A protein surface that mixes charged side chains with aromatic and aliphatic ones poses a particular problem: a binder has to cover the nonpolar parts without stripping water from charges it cannot pair. This site on an endolysin was such a surface, formed from helices and neighboring loops, and the binder was an antibody Fv.

Target sequence: MIRVLVIAAAAMLAATPTAHASPVRPDTARVERYVRAHYPEVGTIGTVRSDRLPDHPSGRACDLMVPGWDTPEGKALGDRMADDLLANAGPLGIKYVIWRQEYRTPGGVRRRMANRGNATQNHYNHVHVTTWGDQGTEAL

Starting design: VH: QITLKESGPTLVKPTQTLTLTCTVSGFSLTSNVVHWIRQPPGKALEWLGVIYIFGKKIYNAAFMSRLTITKDNSKNQVVLTMNNMDPVDTATYYCARLDRFHIVLDYWGQGTLVTVSS VL: DIQMTQSPSSLSASVGDRVTITCKASQDIRYFLAWYQQKPGKAPKLLIYDGSKRATGVPDRFSGSGYGTDFTFTISSLQPEDIATYFCQQSKTVPFTFGQGTKLEIK

Backbone model:
Amino acid sequence: MIRVLVIAAAAMLAATPTAHASPVRPDTARVERYVRAHYPEVGTIGTVRSDRLPDHPSGRACDLMVPGWDTPEGKALGDRMADDLLANAGPLGIKYVIWRQEYRTPGGVRRRMANRGNATQNHYNHVHVTTWGDQGTEAL
Amino acid sequence: QITLKESGPTLVKPTQTLTLTCTVSGFSLTSNVVHWIRQPPGKALEWLGVIYIFGKKIYNAAFMSRLTITKDNSKNQVVLTMNNMDPVDTATYYCARLDRFHIVLDYWGQGTLVTVSS
Amino acid sequence: DIQMTQSPSSLSASVGDRVTITCKASQDIRYFLAWYQQKPGKAPKLLIYDGSKRATGVPDRFSGSGYGTDFTFTISSLQPEDIATYFCQQSKTVPFTFGQGTKLEIK
């Protein structure tokens, strides 16, 4: 069993006045808060980072790391988290999630993604969430 | 309409095991989290523990050797079990719901006073 | 564990007075702070969450402010029905922890 630990230790929520990089977008902050409240198993949440795709650099994405992702228990956690997030996509502002090579939208689109190589690239070790940015209906 | 109600014995002898049941209505335990809190007479509230949606349990370290929290989603019940009761455990016991979107206990049961004495 | 220190422990004020209660966290809790009202013999009732947001149905005379470690709860014009004990509570991490309470009496 191989566990890849990639740490983006993310404390976020803007303190006041000092800005060097764009903070996470409001919808992404809602997702992070929701996950921290309900899924203590998820210790690491990756947000703003460099990426070729705009989702993470623009603060619209987060990666919810699933401990034990290669076990039945970890798979069940990721499955339930993905389902729960999509069920609450309106309040949270979620555009889509990716989990275990599957792209899913709140509207019911499900699409298997091409094999990209390793567990991280295929989204096997985390649930990826992309948000609209600021469309969530739940107050932050 | 959201409600929580604690039920169980109100008098327990030292060394006995306390079992309290929180029965909820107006929300589902498959998508909502309930916490247990107590308040000794005249003292501050003390957080006891939680069972999360997928069954993970976290207990206050001060009580964790004596606490068990379980739930039955189909019966809308969250159960607190506390072993080896002592007179210092005399308190009003509450269950409370964690709001879905804000990290805050938004609805509380009325509480049940549990007295531990011979 | 994050300790919550609340002051004063008790206070007495007249109807119409402005009342201020403070709460200090032993470490940074950002916005994760709630204020509760507890009337004698009753369960706590949520008044303020996320440091400054009023819960549904809570009169605007109740307000909160603060960020990080220092938080303030204010009743702008005290009413007779406000006799209660008021508690702060941090919700940044479990175990959730509570202030010792401020017993408010009205003359």
């Amino acid at each position: 069993m191989i566990r890849v630990l990639v740490i983006a230790a993310a404390a976020m929520l803007a303190a006041t006045p000092t800005a060097h990089a764009s903070p996470v977008r409001p919808d992404t902050a809602r997702v992070e808060r929701y996950v921290r409240a309900h899924y203590p198993e998820v210790g690491t949440i990756g947000t703003v980072r460099s990426d070729r795709l705009p989702d993470h650099p623009s603060g619209r994405a987060c990666d919810l790391m699933v401990p034990g992702w290669d076990t039945p228990e970890g798979k069940a956690l990721g499955d339930r988290m993905a389902d729960d997030l999509l069920a609450n996509a309106g309040p949270l502002g979620i555009k889509y999630v990716i989990w275990r090579q599957e792209y899913r939208t709140p509207g019911g689109v499900r699409r298997r993604m091409a094999n990209r190589g390793n567990a991280t690239q295929n989204h096997y070790n985390h649930v990826h969430v992309t948000t609209w940015g600021d469309q969530g209906t739940e107050a932050l | 309409q959201i409600t929580l109600k604690e039920s169980g014995p109100t008098l327990v002898k030292p060394t006995q095991t306390l079992t309290l049941t929180c029965t909820v209505s107006g929300f589902s335990l498959t998508s909502n989290v309930v916490h247990w809190i107590r308040q000794p007479p005249g003292k501050a509230l003390e957080w006891l523990g939680v069972i999360y949606i997928f069954g993970k349990k976290i207990y206050n370290a001060a009580f964790m050797s004596r606490l068990t929290i379980t739930k039955d989603n189909s019966k809308n019940q969250v159960v607190l079990t506390m072993n080896n009761m002592d007179p210092v455990d005399t308190a009003t016991y509450y269950c409370a719901r964690l709001d879905r979107f804000h990290i805050v206990l938004d609805y509380w049961g009325q509480g049940t006073l549990v007295t531990v004495s011979s | 564990d994050i300790q919550m220190t609340q002051s004063p422990s008790s206070l007495s004020a007249s109807v119409g007075d402005r009342v201020t209660i403070t709460c200090k966290a032993s470490q940074d809790i950002r916005y994760f702070l709630a204020w509760y009202q507890q009337k004698p013999g009753k369960a706590p009732k949520l008044l303020i969450y996320d440091g400054s947001k009023r819960a549904t149905g809570v009169p605007d005379r109740f307000s909160g402010s603060g960020y990080g470690t220092d938080f303030t709860f204010t009743i702008s014009s005290l009413q007779p029905e406000d006799i209660a004990t008021y508690f702060c509570q941090q919700s940044k991490t479990v175990p959730f922890t509570f202030g010792q309470g401020t017993k408010l009496e009205i003359k």

Residues are numbered sequentially along each chain shown, not by an antibody convention. All structures and binding outcomes were computed, and only experiments could confirm them. Each candidate was made from the working design, the best at that point, and compared with it.

## Candidate 1: heavy-chain I58K

Heavy-chain Ile58, in CDR-H2, only grazed target Pro40, and I58K gave it a long, charged side chain. In simulations of the complex, the variant was predicted to bind less favorably than the working design and was set aside. Its placement was too uncertain to assign new contacts, and so slight an original contact did not explain the loss.

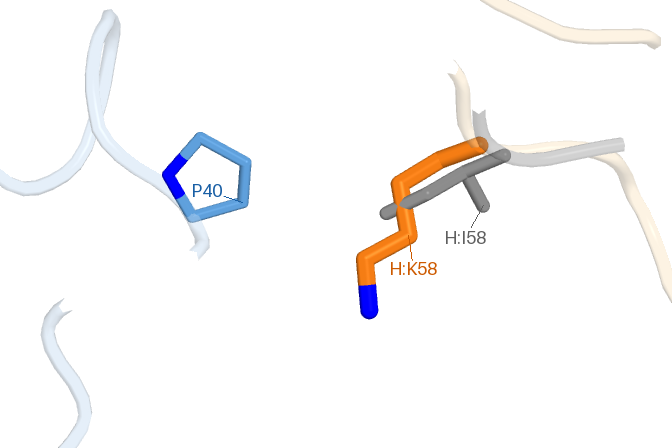
Heavy-chain I58K beside target Pro40, with the old side chain in gray, the new one in orange and the target in blue. These views use one predicted model apiece and draw its polar contacts as dashes; the text follows the consensus of the predictions, so the two can differ.

## Candidate 2: heavy-chain H102L

In CDR-H3, heavy-chain His102 lay against target Glu138 and hydrogen-bonded to the backbone of target Ala139. The H102L variant was predicted to perform worse than the working design, so histidine stayed. No dependable pose emerged. A leucine side chain cannot make that hydrogen bond, which may have mattered in this version of the interface.

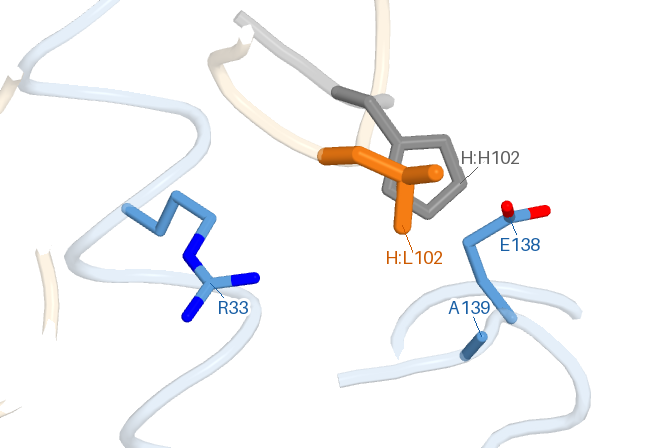
Heavy-chain H102L with target Arg33, Glu138 and Ala139.

## Candidate 3: heavy-chain Y52P

Y52P put proline in place of heavy-chain Tyr52, a CDR-H2 residue resting on target Pro40. This binder was a far weaker predicted hit than the working design and was dropped. It could not be placed reliably. Aromatic rings pair well with proline rings, so the change probably removed useful packing, and the new proline may also have distorted the binder's loop.

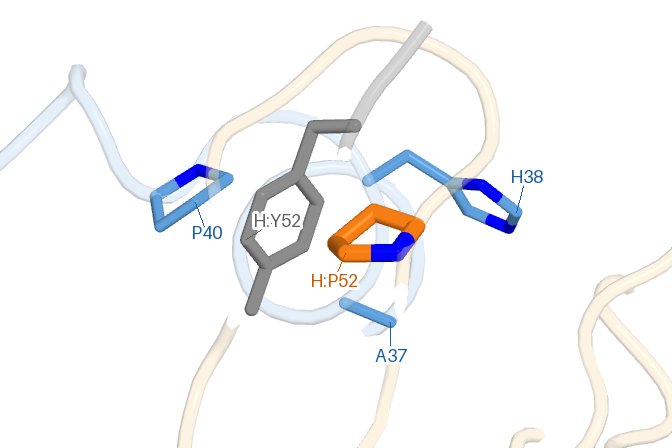
Heavy-chain Y52P with target Ala37, His38 and Pro40.

## Candidate 4: heavy-chain R100Y and light-chain R30D

Heavy-chain R100Y replaced a CDR-H3 arginine that lay along target Tyr34, hydrogen-bonded to target Tyr34 and Asn88, and formed a salt bridge with target Asp84. Light-chain R30D reversed a CDR-L1 charge that sat near the similarly charged target Arg36. The computed effect was strongly unfavorable for binding, and neither change was kept.

The new contacts were unresolved. Losing the salt bridge plausibly outweighed any relief of repulsion, but the two changes were not tested separately.

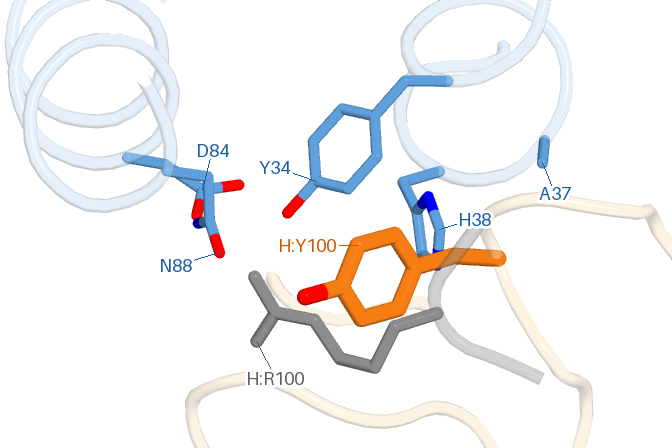
Heavy-chain R100Y, laid onto the earlier design's pose, with target Tyr34, His38, Asp84 and Asn88.

## Candidate 5: heavy-chain I58Y

I58Y placed an aromatic ring where heavy-chain Ile58 brushed target Pro40. In complex with the target, the variant was computed to bind less favorably than the working design, which stood unchanged. There was no trustworthy pose to show where the ring went. Extra bulk alone apparently did not turn this marginal contact into a useful one.

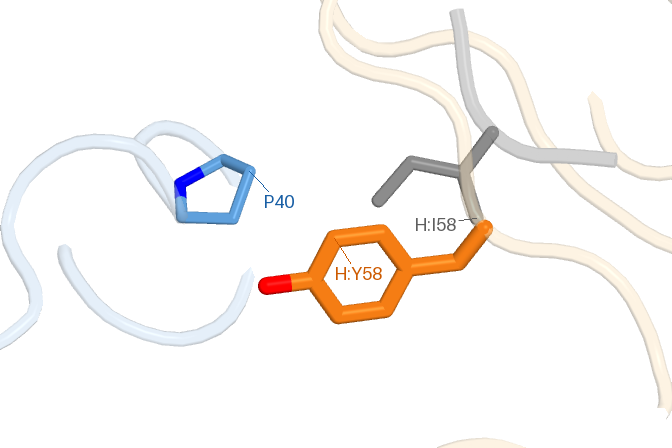
Heavy-chain I58Y beside target Pro40.

## Candidate 6: heavy-chain L98I

Heavy-chain Leu98, in CDR-H3, sat against target Ala37, and L98I moved its branch point closer to the backbone. Against the target, the variant was expected to perform worse than the working design and was not retained. Its contacts could not be established. Since size and hydrophobicity were preserved, shape was the likely cause, either at the target surface or within the loop.

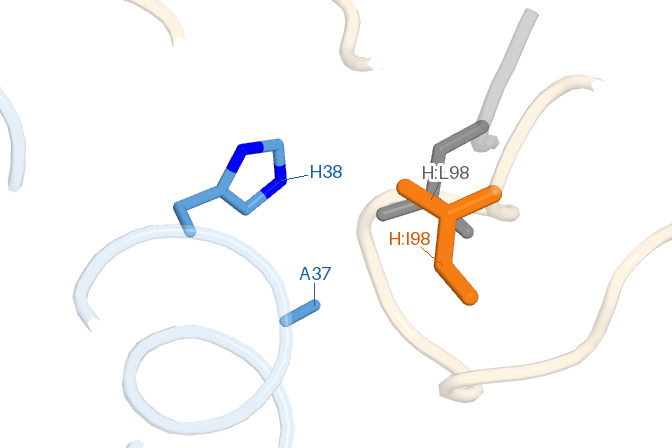
Heavy-chain L98I with target Ala37 and His38.

## Candidate 7: heavy-chain I103W

I103W greatly enlarged heavy-chain Ile103, a CDR-H3 residue nestled against target Arg33 and Ala37. The resulting binder was computed to be a much weaker hit than the working design and was rejected. No clear binding geometry was found. The rigid indole was probably too large for the space beside the target helix.

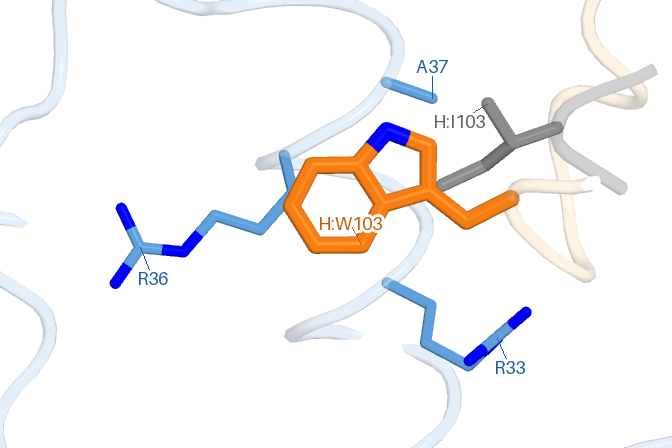
Heavy-chain I103W with target Arg33, Arg36 and Ala37.

## Candidate 8: heavy-chain F54R and R100V

F54R replaced heavy-chain Phe54, in CDR-H2, which leaned on target Tyr39 and Arg80. R100V removed the heavy-chain arginine that engaged target Tyr34, Asp84 and Asn88. The predicted effect on binding was highly unfavorable, and the pair was discarded.

Without a reliable pose, the cause remained an inference. The new arginine could have repelled target Arg80, while valine could not pair with target Asp84. Either or both may have been responsible.

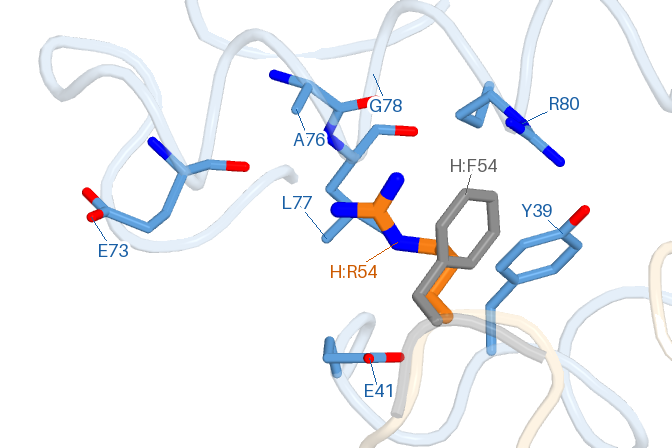
Heavy-chain F54R, laid onto the earlier design's pose, with target Tyr39, Glu41, Leu77 and Arg80.

## Candidate 9: heavy-chain F54Q

F54Q exchanged the heavy-chain ring lying against target Tyr39 and Arg80 for a neutral, polar amide. In simulations, this variant was predicted to bind far less favorably than the working design, so phenylalanine remained. The glutamine's contacts were uncertain. This single change suggested that the patch needed a broad, nonpolar face, which can lie against both tyrosine and arginine side chains.

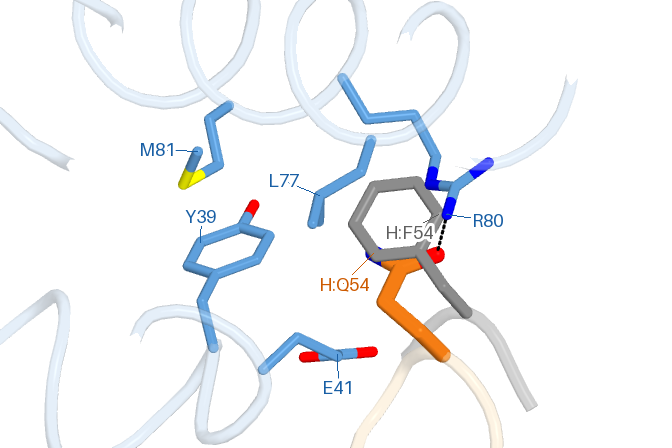
Heavy-chain F54Q with target Tyr39, Glu41, Leu77, Arg80 and Met81.

## Candidate 10: light-chain Y31R

Light-chain Tyr31, in CDR-L1, had no consistent contact with the target, and Y31R made it longer and positively charged. The variant was predicted to perform better against the target and became the working design.

Light-chain Arg31 lay against target Leu140 and hydrogen-bonded to its backbone, which probably outweighed its closeness to the positive target Arg33. Light-chain Lys53 was no longer near that same charge. Heavy-chain Lys56 gained contact with target Pro40, while heavy-chain Ile103 lost contact with target Ala37. Heavy-chain His102 also switched its hydrogen bond from the backbone of target Ala139 to target Glu138.

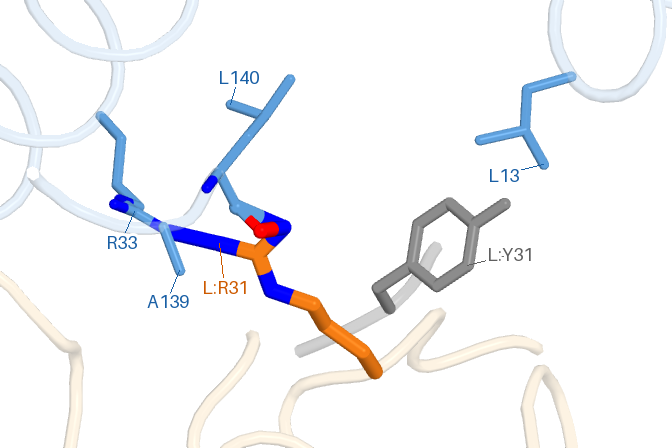
Light-chain Y31R with target Arg33, Ala139 and Leu140.

## Candidate 11: heavy-chain F101Y and I103Y

F101Y added a hydroxyl to heavy-chain Phe101, whose ring sat among target Tyr34, Asn88, Pro91, Leu92 and Glu138, and whose backbone hydrogen-bonded to target Arg33. I103Y enlarged heavy-chain Ile103, which also touched that arginine. The binder with both CDR-H3 changes was a far weaker predicted hit than the working design and went no further.

Neither tyrosine could be located with confidence. Burying a hydroxyl at position 101 may have been costly, and crowding at 103 would agree with the tryptophan result, but their contributions could not be separated.

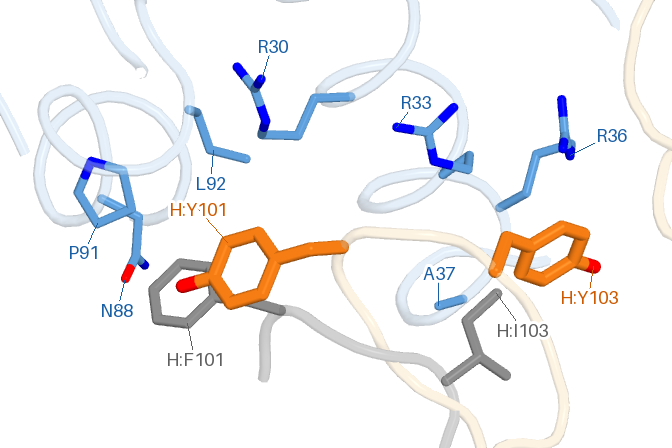
Heavy-chain F101Y and I103Y with target Arg33, Ala37, Asn88, Pro91 and Leu92.

## Candidate 12: heavy-chain R100I

R100I put a branched, nonpolar residue in place of heavy-chain Arg100, whose only steady contact in this working design was a backbone hydrogen bond to target His38. The modelled effect was very unfavorable for binding, and arginine was kept.

The variant had no well-defined pose, and the backbone contact did not explain the loss, since isoleucine could in principle make it too. The side-chain interactions seen in the starting design, including the salt bridge to target Asp84, may still have mattered.

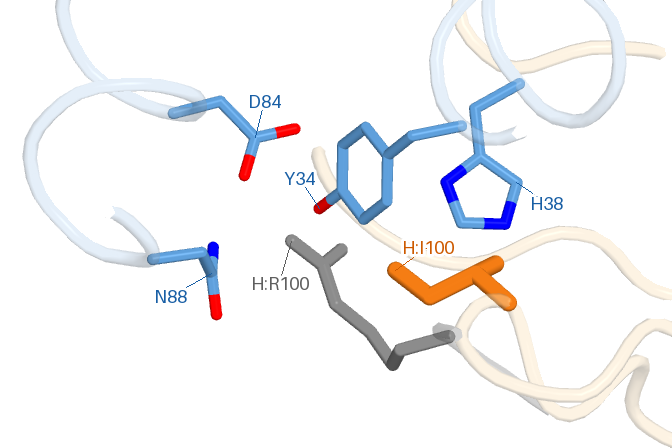
Heavy-chain R100I, laid onto the earlier design's pose, with target Tyr34, His38, Asp84 and Asn88.

## Candidate 13: heavy-chain H102L

H102L was now made alongside light-chain Arg31, in a design where heavy-chain His102 hydrogen-bonded to target Glu138 and rested on target Ala139. In simulations of the complex, the variant was predicted to bind more favorably than the working design and replaced it.

The leucine only skimmed target Arg33, Glu138 and Ala139, so the benefit was probably indirect. Heavy-chain Ile103 regained target Ala37 and made a backbone hydrogen bond to target Arg33, and heavy-chain Ile58 settled onto target Pro40. Heavy-chain Phe54 and Leu98 lost contact with target Leu77 and Ala37, respectively. The contrast with candidate 2 suggested that histidine became dispensable once light-chain Arg31 held the end of the target chain.

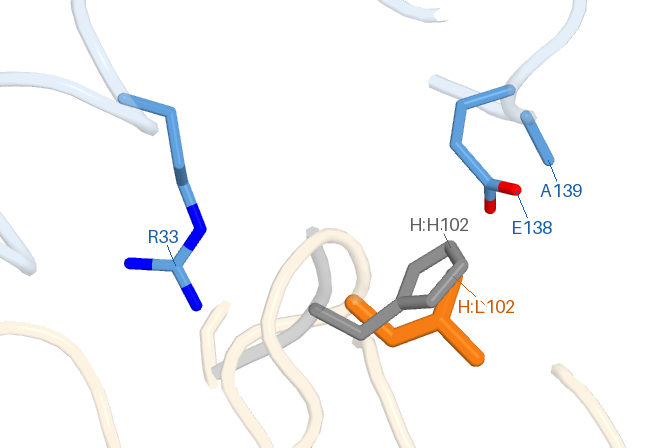
Heavy-chain H102L with target Arg33, Glu138 and Ala139.

## Candidate 14: heavy-chain I58K

I58K was repeated with heavy-chain Ile58 now seated against target Pro40. The variant was predicted to perform on par with the working design, which kept its isoleucine. Lysine made only glancing contact with the proline, suggesting that close packing here contributed little in this background.

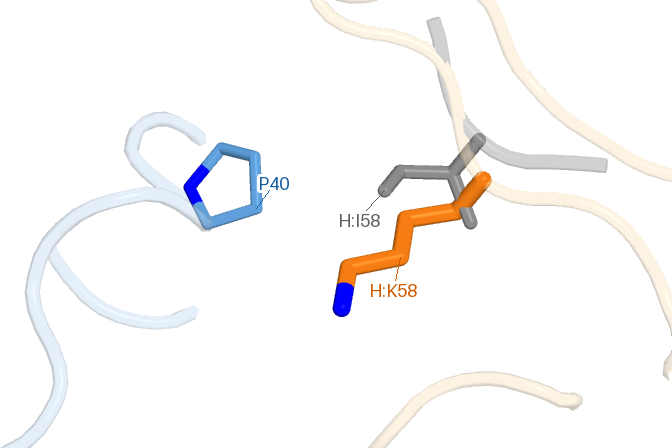
Heavy-chain I58K beside target Pro40.

## Candidate 15: heavy-chain V33S and light-chain F32W

V33S made heavy-chain Val33, a CDR-H1 residue without lasting target contact, smaller and polar. F32W enlarged light-chain Phe32, in CDR-L1, which lay against target Arg33. The computed effect was favorable for binding, and both changes entered the working design.

The serine likewise made no steady contact, and the tryptophan stayed against target Arg33. An indole offers arginine a larger, more electron-rich face, so better cation–π contact was plausible. An indirect contribution from the serine could not be excluded.

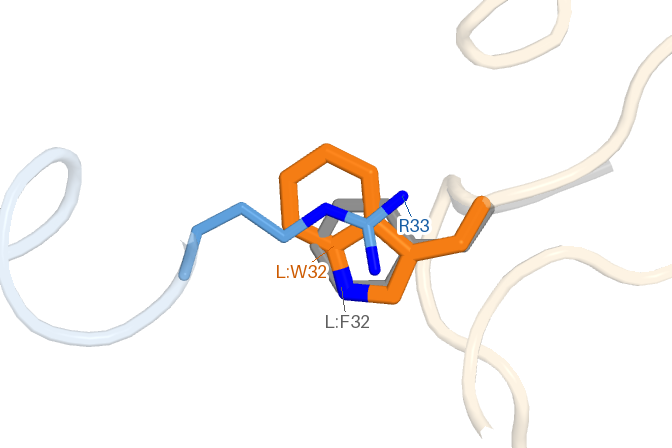
Light-chain F32W beside target Arg33.

## Candidate 16: heavy-chain R100I and F101E

R100I replaced heavy-chain Arg100, which now lay along and hydrogen-bonded to target Tyr34, paired with target Asp84, and made a backbone hydrogen bond to target His38. F101E put an acid where heavy-chain Phe101 met target Tyr34, Asn88, Pro91, Leu92 and Leu140. This binder was modelled as a much weaker hit than the working design and was not adopted.

No credible pose resulted. Losing a salt bridge and pushing a carboxylate into a largely nonpolar patch were both likely penalties, in unknown proportion.

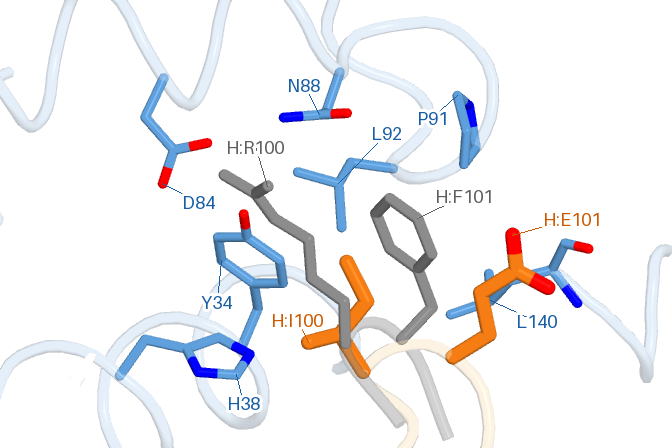
Heavy-chain R100I and F101E, laid onto the earlier design's pose, with target Tyr34, Asp84, Asn88, Pro91 and Leu92.

## The resulting design

Candidate 15 was the overall best, carrying heavy-chain V33S and H102L with light-chain Y31R and F32W. It was predicted to bind far better than the starting design, and its interface was modelled with confidence.

Final sequence: VH: QITLKESGPTLVKPTQTLTLTCTVSGFSLTSNSVHWIRQPPGKALEWLGVIYIFGKKIYNAAFMSRLTITKDNSKNQVVLTMNNMDPVDTATYYCARLDRFLIVLDYWGQGTLVTVSS VL: DIQMTQSPSSLSASVGDRVTITCKASQDIRRWLAWYQQKPGKAPKLLIYDGSKRATGVPDRFSGSGYGTDFTFTISSLQPEDIATYFCQQSKTVPFTFGQGTKLEIK

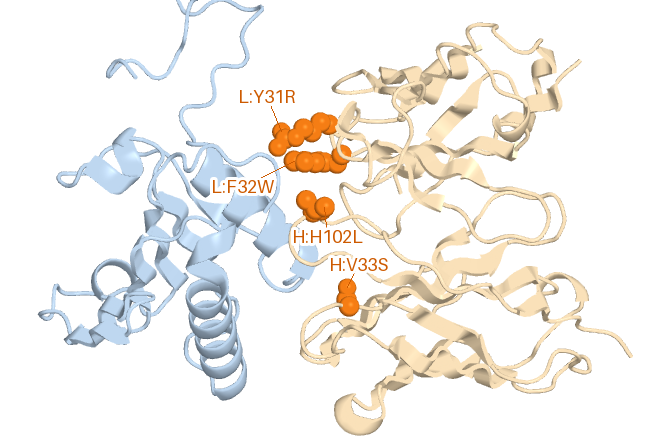
The whole final complex, with the target in pale blue, the binder in pale orange and side chains that differ from the start as orange spheres.

## What the target favored

The predictions favored an interface carried by CDR-H2 and CDR-H3. Heavy-chain Tyr52 supplied a ring for target His38 and Pro40, and heavy-chain Phe54 another for target Tyr39 and Arg80. Heavy-chain Arg100 provided reach and positive charge for target Tyr34 and Asp84. Heavy-chain Phe101 covered the patch around target Pro91 and Leu92, although it was never changed alone, and the compact heavy-chain Ile103 fitted against target Arg33, Ala37 and His38.

Around that core, the predictions favored light-chain Arg31, although its contact with target Leu140 was not evident in the final model. Heavy-chain Leu102 helped only once that arginine was present. Light-chain Trp32 against target Arg33 was favored jointly with heavy-chain Ser33.

The largest predicted losses came from variants that removed the rings at heavy-chain 52 or 54, replaced heavy-chain Arg100, made heavy-chain 101 more polar or put a bulky aromatic at heavy-chain 103. The predictions argued for avoiding those changes, and offered no reason to replace the aliphatic heavy-chain Ile58 or Leu98.